# Side-chain swaps in an antibody Fv against an AB hydrolase-1 domain-containing protein

The target was an AB hydrolase-1 domain-containing protein from asterids.

Target sequence, possibly a single domain: MENIQHKYVEVRGLKLHVAEIETGPAVVFLHGFPEIWYSWRHQMIALSTAGFRAIAPDYRGYGLSEMPPEPEKTTFRDLIDDLLAILDSFGIPKVFSKFTA

Starting Fv, numbered sequentially along each chain: VH: DVQLQESGPSLVKPSQTLSLTCSVTGDSINSVFWSWIRKFPGNRLEYMGYVSDSGGTFYNPSLKSRISITRDTSKNQYYLDLNSVTTEDTATYYCANDFQDYWGQGTLVTVSA VL: DIVLTQSPATLSVTPGNSVSLSCRASQSINTVLHWYQQKSHESPRLLIKYAEERESGIPSRFSGSGSGTDFTLSINSVETEDFGMYFCQQTLRMPYTFGGGTKLEIK

Predicted starting complex, target first:
Amino acid sequence: MENIQHKYVEVRGLKLHVAEIETGPAVVFLHGFPEIWYSWRHQMIALSTAGFRAIAPDYRGYGLSEMPPEPEKTTFRDLIDDLLAILDSFGIPKVFSKFTA
Amino acid sequence: DVQLQESGPSLVKPSQTLSLTCSVTGDSINSVFWSWIRKFPGNRLEYMGYVSDSGGTFYNPSLKSRISITRDTSKNQYYLDLNSVTTEDTATYYCANDFQDYWGQGTLVTVSA
Amino acid sequence: DIVLTQSPATLSVTPGNSVSLSCRASQSINTVLHWYQQKSHESPRLLIKYAEERESGIPSRFSGSGSGTDFTLSINSVETEDFGMYFCQQTLRMPYTFGGGTKLEIK
């Protein structure tokens, strides 16, 4: 296993899992469906060797992230708000290019 | 590393509550949630649910409202309560960490009149 | 729930020969599939995570492959200590689910 670290961040009442490697300018990877952070493992390693900090969260109810109380009520806005809270927790500016799945 | 150990009664009567304790020891306890998993006679495994550090829970719908998983973080202990048991709840019960790379040794609980 | 179907239910093999165990998911789970070994009177032991990543300390004769719905655990040159039950598990979404198991036994 590469030097990918696993962290949990309290976000809007849920513990969300985040995979992270290295330090430096941050790049955030957003998984598609049905996926988890693991889909980005190779890209994360490649970017880390170029001196970037790579961050890949699991969305609420996926992988190692907590299941919300009413998962059927999860909206796209919930996912955006979770991401913004994660970026705040990591001290990353809120203005980023949208990453397509 | 992390060590998990289940404890509790090995025999429970039908209609009673099955109560088990998972004790966690080790110098690096970084797991965020702890799970209960059981293995029935005939080698079928069932994921029962978890409790997280924040107190959040997940319970397998197959267990409906019969299951409760709680914790005492001051003791590093995690508890399983399964209400209204029947002989079909006879199984070996395991606790495991979030990545399930650490498991307890398992405890056989027999439900019998 | 995501159903995992393992086949065959029992696999008899002479030590030294190689085997493949199958796990099929009822819907795509990408690569979020793990393999466990369980010997009599022991707890499950994680062998392979994320379809292909061998856990630390697991012999190289164990390997995993697949994505989507079809997954395979391969054991090259089976040793006597390899006999026991093998389970696949998905952790893409709750409830996590296990396959029904394959018993690997001496021929």
């Amino acid at each position: 296993m590469e030097n990918i670290q696993h962290k949990y961040v309290e976000v809007r009442g849920l513990k969300l899992h985040v995979a992270e490697i290295e330090t430096g300018p941050a790049v955030v990877f957003l998984h598609g469906f049905p996926e988890i952070w693991y889909s980005w493992r190779h890209q994360m390693i490649a970017l880390s060797t170029a001196g970037f900090r790579a961050i890949a969260p699991d969305y609420r109810g996926y992988g190692l992230s907590e299941m919300p109380p009413e998962p059927e009520k999860t909206t796209f806005r919930d996912l955006i708000d979770d991401l913004l809270a994660i970026l705040d927790s990591f001290g990353i500016p809120k203005v980023f290019s949208k990453f397509t799945a | 590393d992390v060590q998990l150990q289940e404890s509790g009664p090995s025999l429970v009567k039908p209609s009673q509550t099955l109560s088990l304790t998972c004790s966690v020891t080790g110098d690096s306890i970084n797991s965020v949630f702890w799970s209960w998993i059981r293995k029935f006679p005939g080698n079928r495994l069932e994921y029962m649910g978890y409790v997280s550090d924040s107190g959040g829970t997940f319970y397998n719908p197959s267990l409906k409202s019969r299951i409760s998983i709680t914790r005492d973080t001051s003791k590093n202990q995690y508890y399983l309560d399964l209400n209204s048991v029947t002989t079909e709840d006879t199984a070996t019960y395991y606790c495991a960490n979030d990545f399930q790379d650490y498991w307890g040794q398992g405890t056989l609980v027999t439900v019998s009149a | 729930d995501i159903v995992l179907t393992q086949s065959p239910a029992t696999l008899s093999v002479t030590p030294g020969n190689s085997v493949s165990l199958s796990c099929r998911a009822s819907q795509s789970i990408n690569t979020v599939l793990h393999w466990y070994q369980q010997k009599s009177h022991e707890s499950p032991r994680l062998l392979i995570k994320y379809a292909e990543e061998r856990e630390s300390g697991i012999p190289s004769r164990f390997s995993g492959s697949g994505s989507g719905t079809d997954f395979t655990l391969s054991i090259n040159s089976v040793e006597t200590e390899d006999f026991g039950m093998y389970f696949c598990q998905q952790t893409l979404r709750m409830p996590y689910t296990f396959g029904g198991g394959t018993k690997l036994e001496i021929k």

All structures and binding effects described here were predicted by computation, and none was measured.

## 1. L:R93→S

The swap L:R93→S in CDR-L3 sharply lowered predicted affinity (L: and H: mark the antibody's light and heavy chains; target residues have no prefix). The arginine had rested against Y62 and hydrogen-bonded to it and to the G61 backbone. With serine the complex could not be modelled reliably, perhaps because so short a side chain could not reach along Y62.

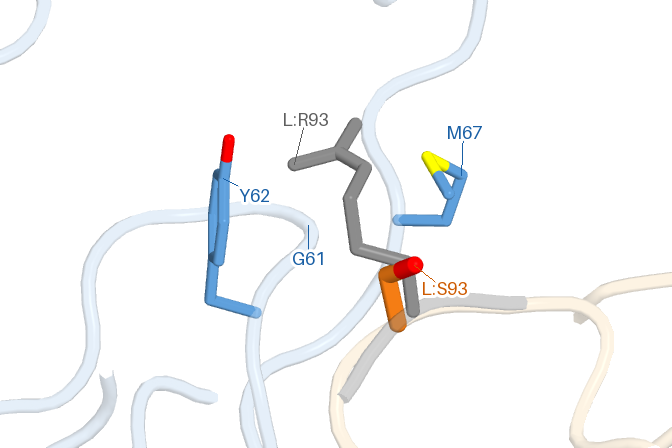
L:R93→S near target G61, Y62 and M67, with the old side chain gray, the new one orange and target residues blue. Only one of the repeated predictions is pictured each time, with dashes for its possible hydrogen bonds; some don't hold up in repeat predictions, and the text doesn't count them.

## 2. L:M94→Q

With L:M94→Q in CDR-L3, the Fv was predicted to bind much more tightly and became the current lead. Glutamine lay against M67, as methionine had. Elsewhere, H:F33 shifted from L64 to Y8, K15 and E66, while H:S52 lost its hydrogen bond to E66 and H:S54 its packing with K15. This rearrangement may have contributed, since the local contact did not explain the gain.

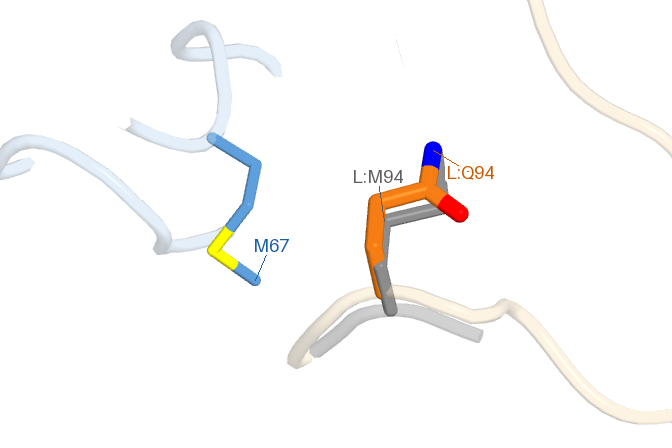
L:M94→Q beside target M67.

## 3. L:Y96→K

Predicted affinity fell with L:Y96→K in CDR-L3. Tyrosine had hydrogen-bonded to the G63 backbone, whereas lysine found no lasting partner, and a new contact between L:R93 and G61 did not compensate. The rigid ring probably positioned its hydroxyl in a way that a flexible amine could not match.

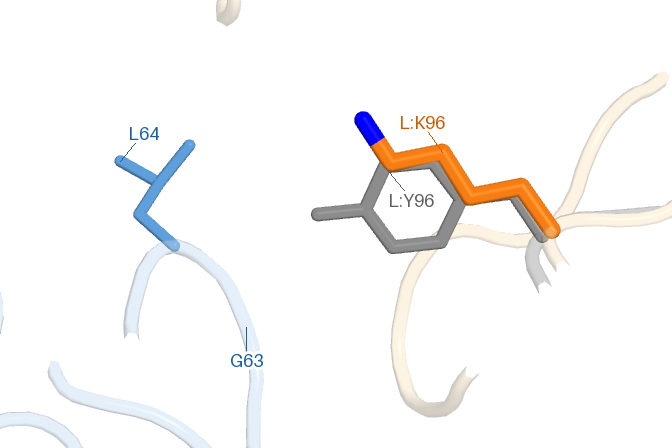
L:Y96→K beside target G63 and L64.

## 4. H:F99→Y

The CDR-H3 variant H:F99→Y was predicted to bind far more weakly. Phenylalanine had nestled against H6 and L64; tyrosine kept the L64 contact but met H6 through a hydrogen bond instead. H:F33 and H:S52 also reverted to their starting contacts, suggesting that accommodating the hydroxyl undid the arrangement reached in step 2.

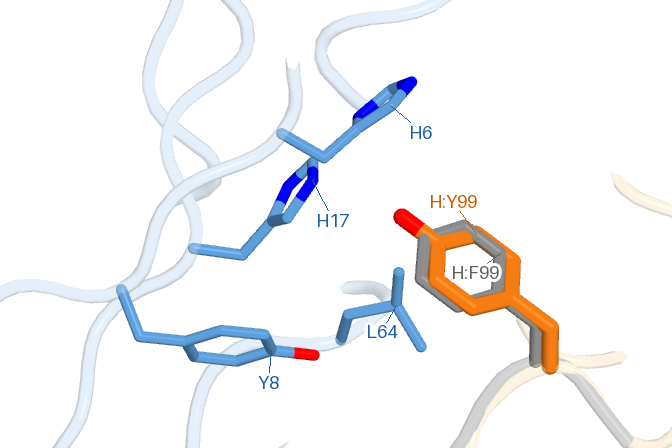
H:F99→Y among target H6, Y8, H17 and L64.

## 5. H:S54→A + H:G56→R

The CDR-H2 pair H:S54→A + H:G56→R raised predicted affinity and was carried forward. Alanine gave up the hydrogen bond that serine had made to E10 in the current lead. Where glycine had only grazed E66, however, arginine formed salt bridges with E10 and E66, hydrogen-bonded to the G13 backbone and lay against G13 and E66. A positive charge between these carboxylates plausibly helped, although neither swap was tested alone.

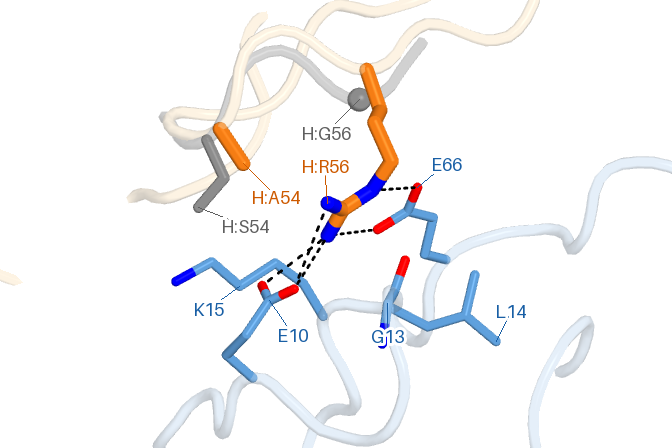
H:S54→A + H:G56→R near target E10, G13, K15 and E66.

## 6. H:F33→Y + H:D53→Y

Combining H:F33→Y + H:D53→Y, in CDR-H1 and CDR-H2, caused a steep fall in predicted affinity. In the current lead, H:F33 touched Y8, K15 and E66, and H:D53 formed a salt bridge with K15. The variant gave no trustworthy binding geometry, so charge loss and crowding both remained possible causes.

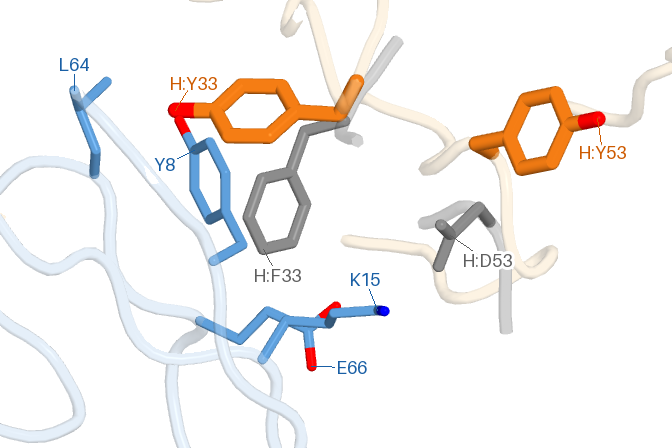
H:F33→Y + H:D53→Y near target Y8, K15, L64 and E66.

## 7. H:Y50→N + L:T91→V

The design carrying H:Y50→N + L:T91→V, in CDR-H2 and CDR-L3, was predicted to bind more tightly and became the current lead. Asparagine lost the tyrosine's hydrogen bond to the M67 backbone and made no stable contact, while valine, like threonine, merely brushed G63. L:R93 gained a hydrogen bond to Y62, and L:Q94 parted from M67. These contacts did not readily explain the improvement or show which swap produced it.

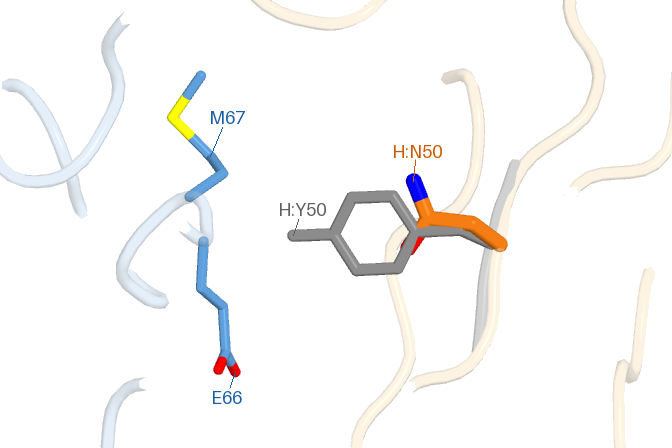
H:Y50→N beside target E66 and M67.

## 8. H:N30→F + L:L92→V

Predicted affinity dropped greatly after H:N30→F + L:L92→V, in CDR-H1 and CDR-L3. The heavy-chain position stayed at the fringe of the interface, near Y8. Valine preserved the leucine's main-chain hydrogen bond with G63 and its contact with P34, but no longer reached E35 or Y62. Its shorter, branched side chain was a likely cause, though the phenylalanine could also have contributed.

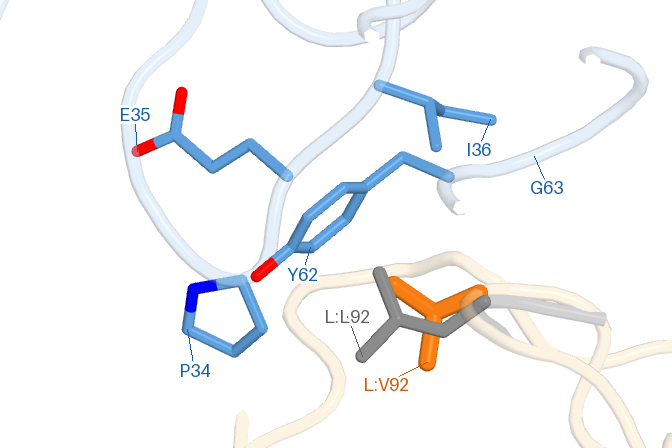
L:L92→V among target P34, E35, Y62 and G63.

## 9. H:F33→G + H:R56→K

With H:F33→G + H:R56→K, in CDR-H1 and CDR-H2, binding was predicted to be much weaker. Glycine gave up the ring's contacts with Y8, K15 and E66. Lysine retained the bonds to G13 and E66 and touched K15, but did not bridge to E10. H:V32 and H:D53 also lost hold of K15, and new light-chain contacts with P34, S65 and M67 apparently could not offset the disruption.

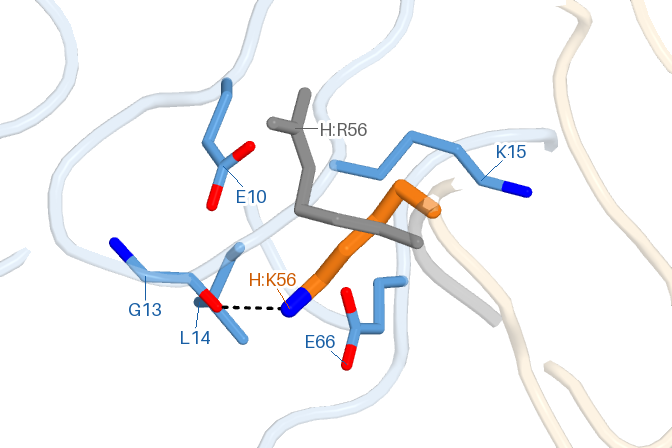
H:R56→K near target E10, G13, K15 and E66, with the old binder superimposed on the new pose.

## 10. L:T31→I + L:Y96→W

The swaps L:T31→I + L:Y96→W, in CDR-L1 and CDR-L3, lowered predicted affinity substantially. Isoleucine made fuller contact with Y38 than threonine had, while tryptophan traded the hydrogen bond to the G63 backbone for packing against L64. H:F33 also moved from K15 and E66 toward L64. Together with step 3, this suggested that the tyrosine's bond was hard to replace, even with added nonpolar contact.

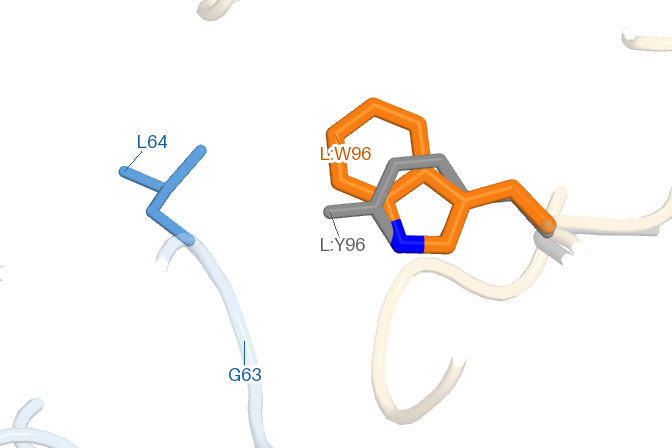
L:Y96→W beside target G63 and L64.

## 11. L:L92→F + L:R93→S

Adjacent CDR-L3 swaps, L:L92→F + L:R93→S, were predicted to weaken binding severely. The original pair had engaged P34, E35 and the loop from G61 to G63, but the variant could not be placed with confidence. Because the serine had been damaging alone, the effect of phenylalanine remained unresolved.

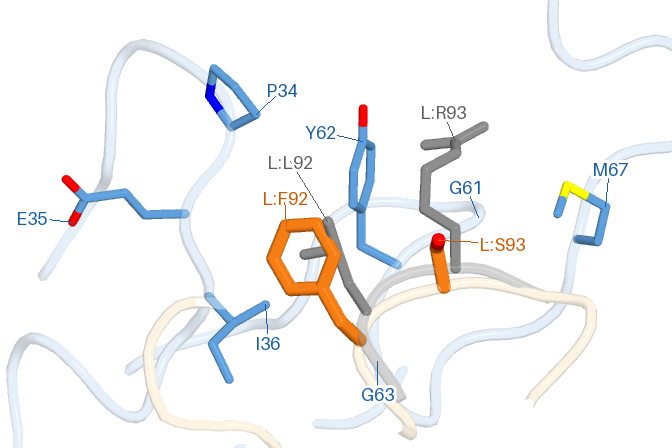
L:L92→F + L:R93→S near target P34, E35, G61, Y62 and G63.

## 12. H:F33→N + L:R93→K

Introducing H:F33→N + L:R93→K, in CDR-H1 and CDR-L3, brought a large fall in predicted affinity. Asparagine kept only a glancing contact with Y8, and both H:V32 and H:D53 disengaged from K15, as in step 9. Lysine still lay along Y62 but lacked the arginine's hydrogen bonds. The repeated losses around K15 suggested that the H:F33 ring helped position its neighbours, although this pair alone could not assign the cause.

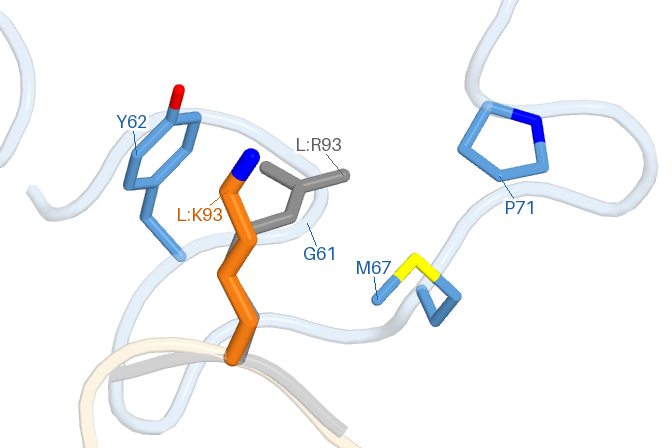
L:R93→K near target G61, Y62, M67 and P71.

## 13. H:D53→F

The single CDR-H2 swap H:D53→F gave a design predicted to bind more weakly. Its salt bridge with K15 became a packing contact, H:V32 lost K15, and H:F33 exchanged K15 and E66 for L64. The target's lysine seemed better served by a small acidic partner than by a bulky ring.

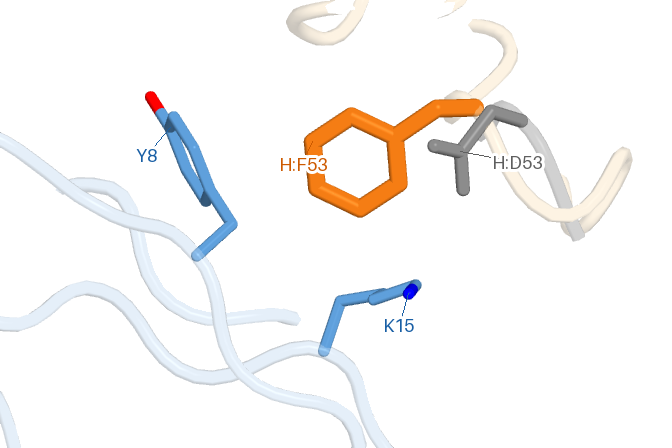
H:D53→F beside target Y8 and K15.

## 14. L:L92→A

After L:L92→A in CDR-L3, predicted affinity fell steeply. The main-chain hydrogen bond with G63 survived, but packing against P34, E35 and Y62 disappeared, as did the hydrogen bonds from L:R93 to G61 and Y62. This isolated swap supported the reading of step 8: leucine probably filled a space that shorter side chains left open.

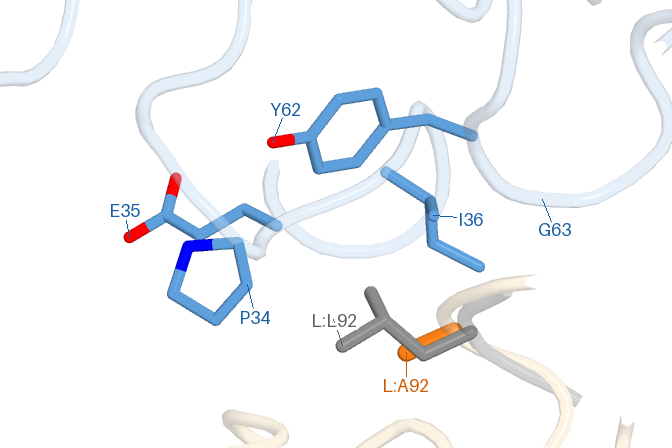
L:L92→A among target P34, E35, Y62 and G63.

## 15. L:T31→F + L:Y50→I

The variant L:T31→F + L:Y50→I, altered in CDR-L1 and CDR-L2, was predicted to bind far more weakly. Threonine had only skimmed Y38, whereas tyrosine had covered I36, W37 and Y38. No dependable model of the complex emerged; losing a broad ring on this hydrophobic patch, or adding bulk beside it, could have been responsible.

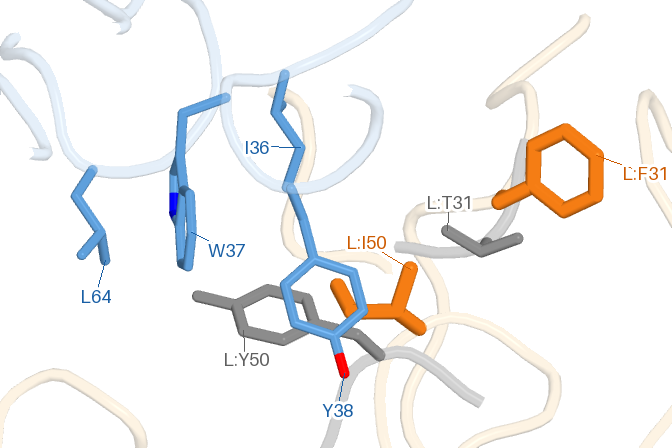
L:T31→F + L:Y50→I near target I36, W37, Y38 and L64.

## 16. H:D98→R + L:Y50→R

With H:D98→R + L:Y50→R, in CDR-H3 and CDR-L2, predicted affinity dropped sharply. Aspartate had touched and hydrogen-bonded to Y8, and tyrosine had lain across I36 to Y38. Long cationic side chains may have suited these sites poorly, but the modelled complex was too uncertain to show new contacts.

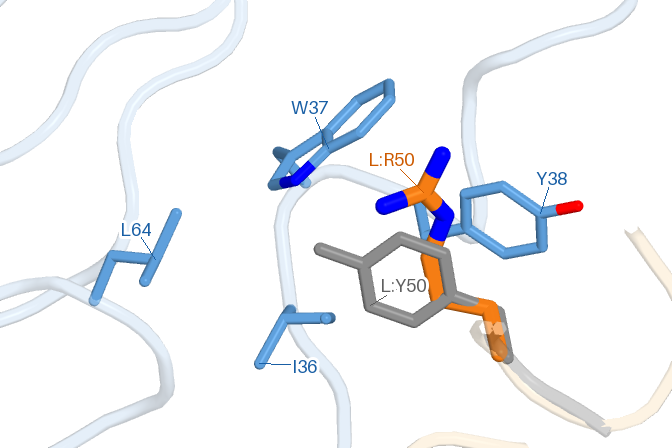
L:Y50→R near target I36, W37, Y38 and L64, with the variant superimposed on the earlier design's pose.

## 17. L:R93→K

On its own, L:R93→K in CDR-L3 left predicted affinity essentially unchanged, and the current lead was retained. Lysine stayed against Y62 without the hydrogen bonds to G61 and Y62, and L:E53 lost contact with M1. Those interactions therefore appeared dispensable, and the contrast with serine pointed to length, positive charge or both. The result also implicated H:F33→N as the main cause of the fall in step 12.

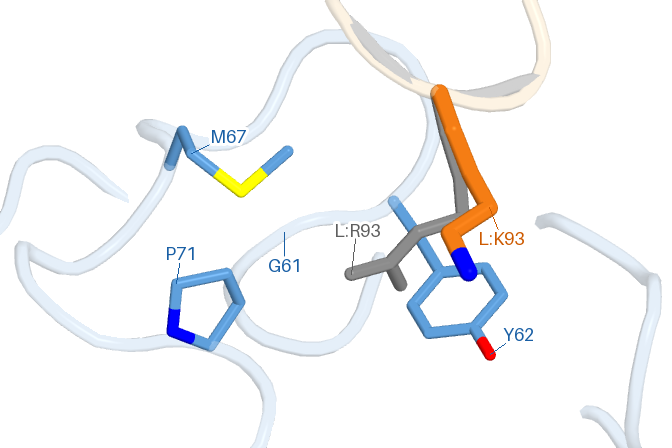
L:R93→K alongside target G61, Y62, M67 and P71.

## The final design and what the target favors

The best design carried H:Y50→N + H:S54→A + H:G56→R + L:T91→V + L:M94→Q. Its interface was modelled with confidence, and it was predicted to bind much more tightly than the starting Fv.

Final sequence: VH: DVQLQESGPSLVKPSQTLSLTCSVTGDSINSVFWSWIRKFPGNRLEYMGNVSDAGRTFYNPSLKSRISITRDTSKNQYYLDLNSVTTEDTATYYCANDFQDYWGQGTLVTVSA VL: DIVLTQSPATLSVTPGNSVSLSCRASQSINTVLHWYQQKSHESPRLLIKYAEERESGIPSRFSGSGSGTDFTLSINSVETEDFGMYFCQQVLRQPYTFGGGTKLEIK

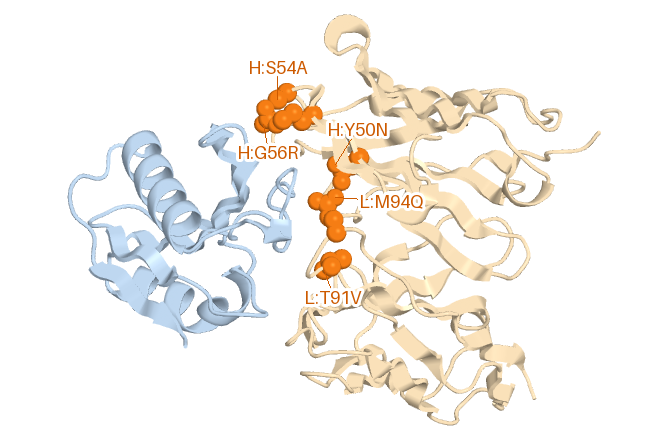
The whole final complex, with the target pale blue, the binder pale orange and side chains that differ from the start as orange spheres.

On the light chain, the predictions favored a CDR-L3 fitted to the target's loop from G61 to G63. This meant leucine at L:92 against P34, E35 and Y62, a long basic residue at L:93 along Y62, and tyrosine at L:96 bonded to the G63 backbone. Glutamine was strongly preferred to methionine at L:94, for unclear reasons. Tyrosine at L:50 covered I36 to Y38, although it was replaced only in paired swaps.

On the heavy chain, the predictions favored phenylalanine at H:33, against Y8, K15 and E66, and at H:99, against H6 and L64. Around these rings they favored complementary polar groups: aspartate at H:53 for K15 and, on evidence from paired swaps, arginine at H:56 for E10 and E66 and aspartate at H:98 for Y8.

They argued against shortening L:92 or L:93, removing the H:33 ring, adding a hydroxyl at H:99, or trading the polar contacts of H:53 and L:96 for hydrophobic bulk.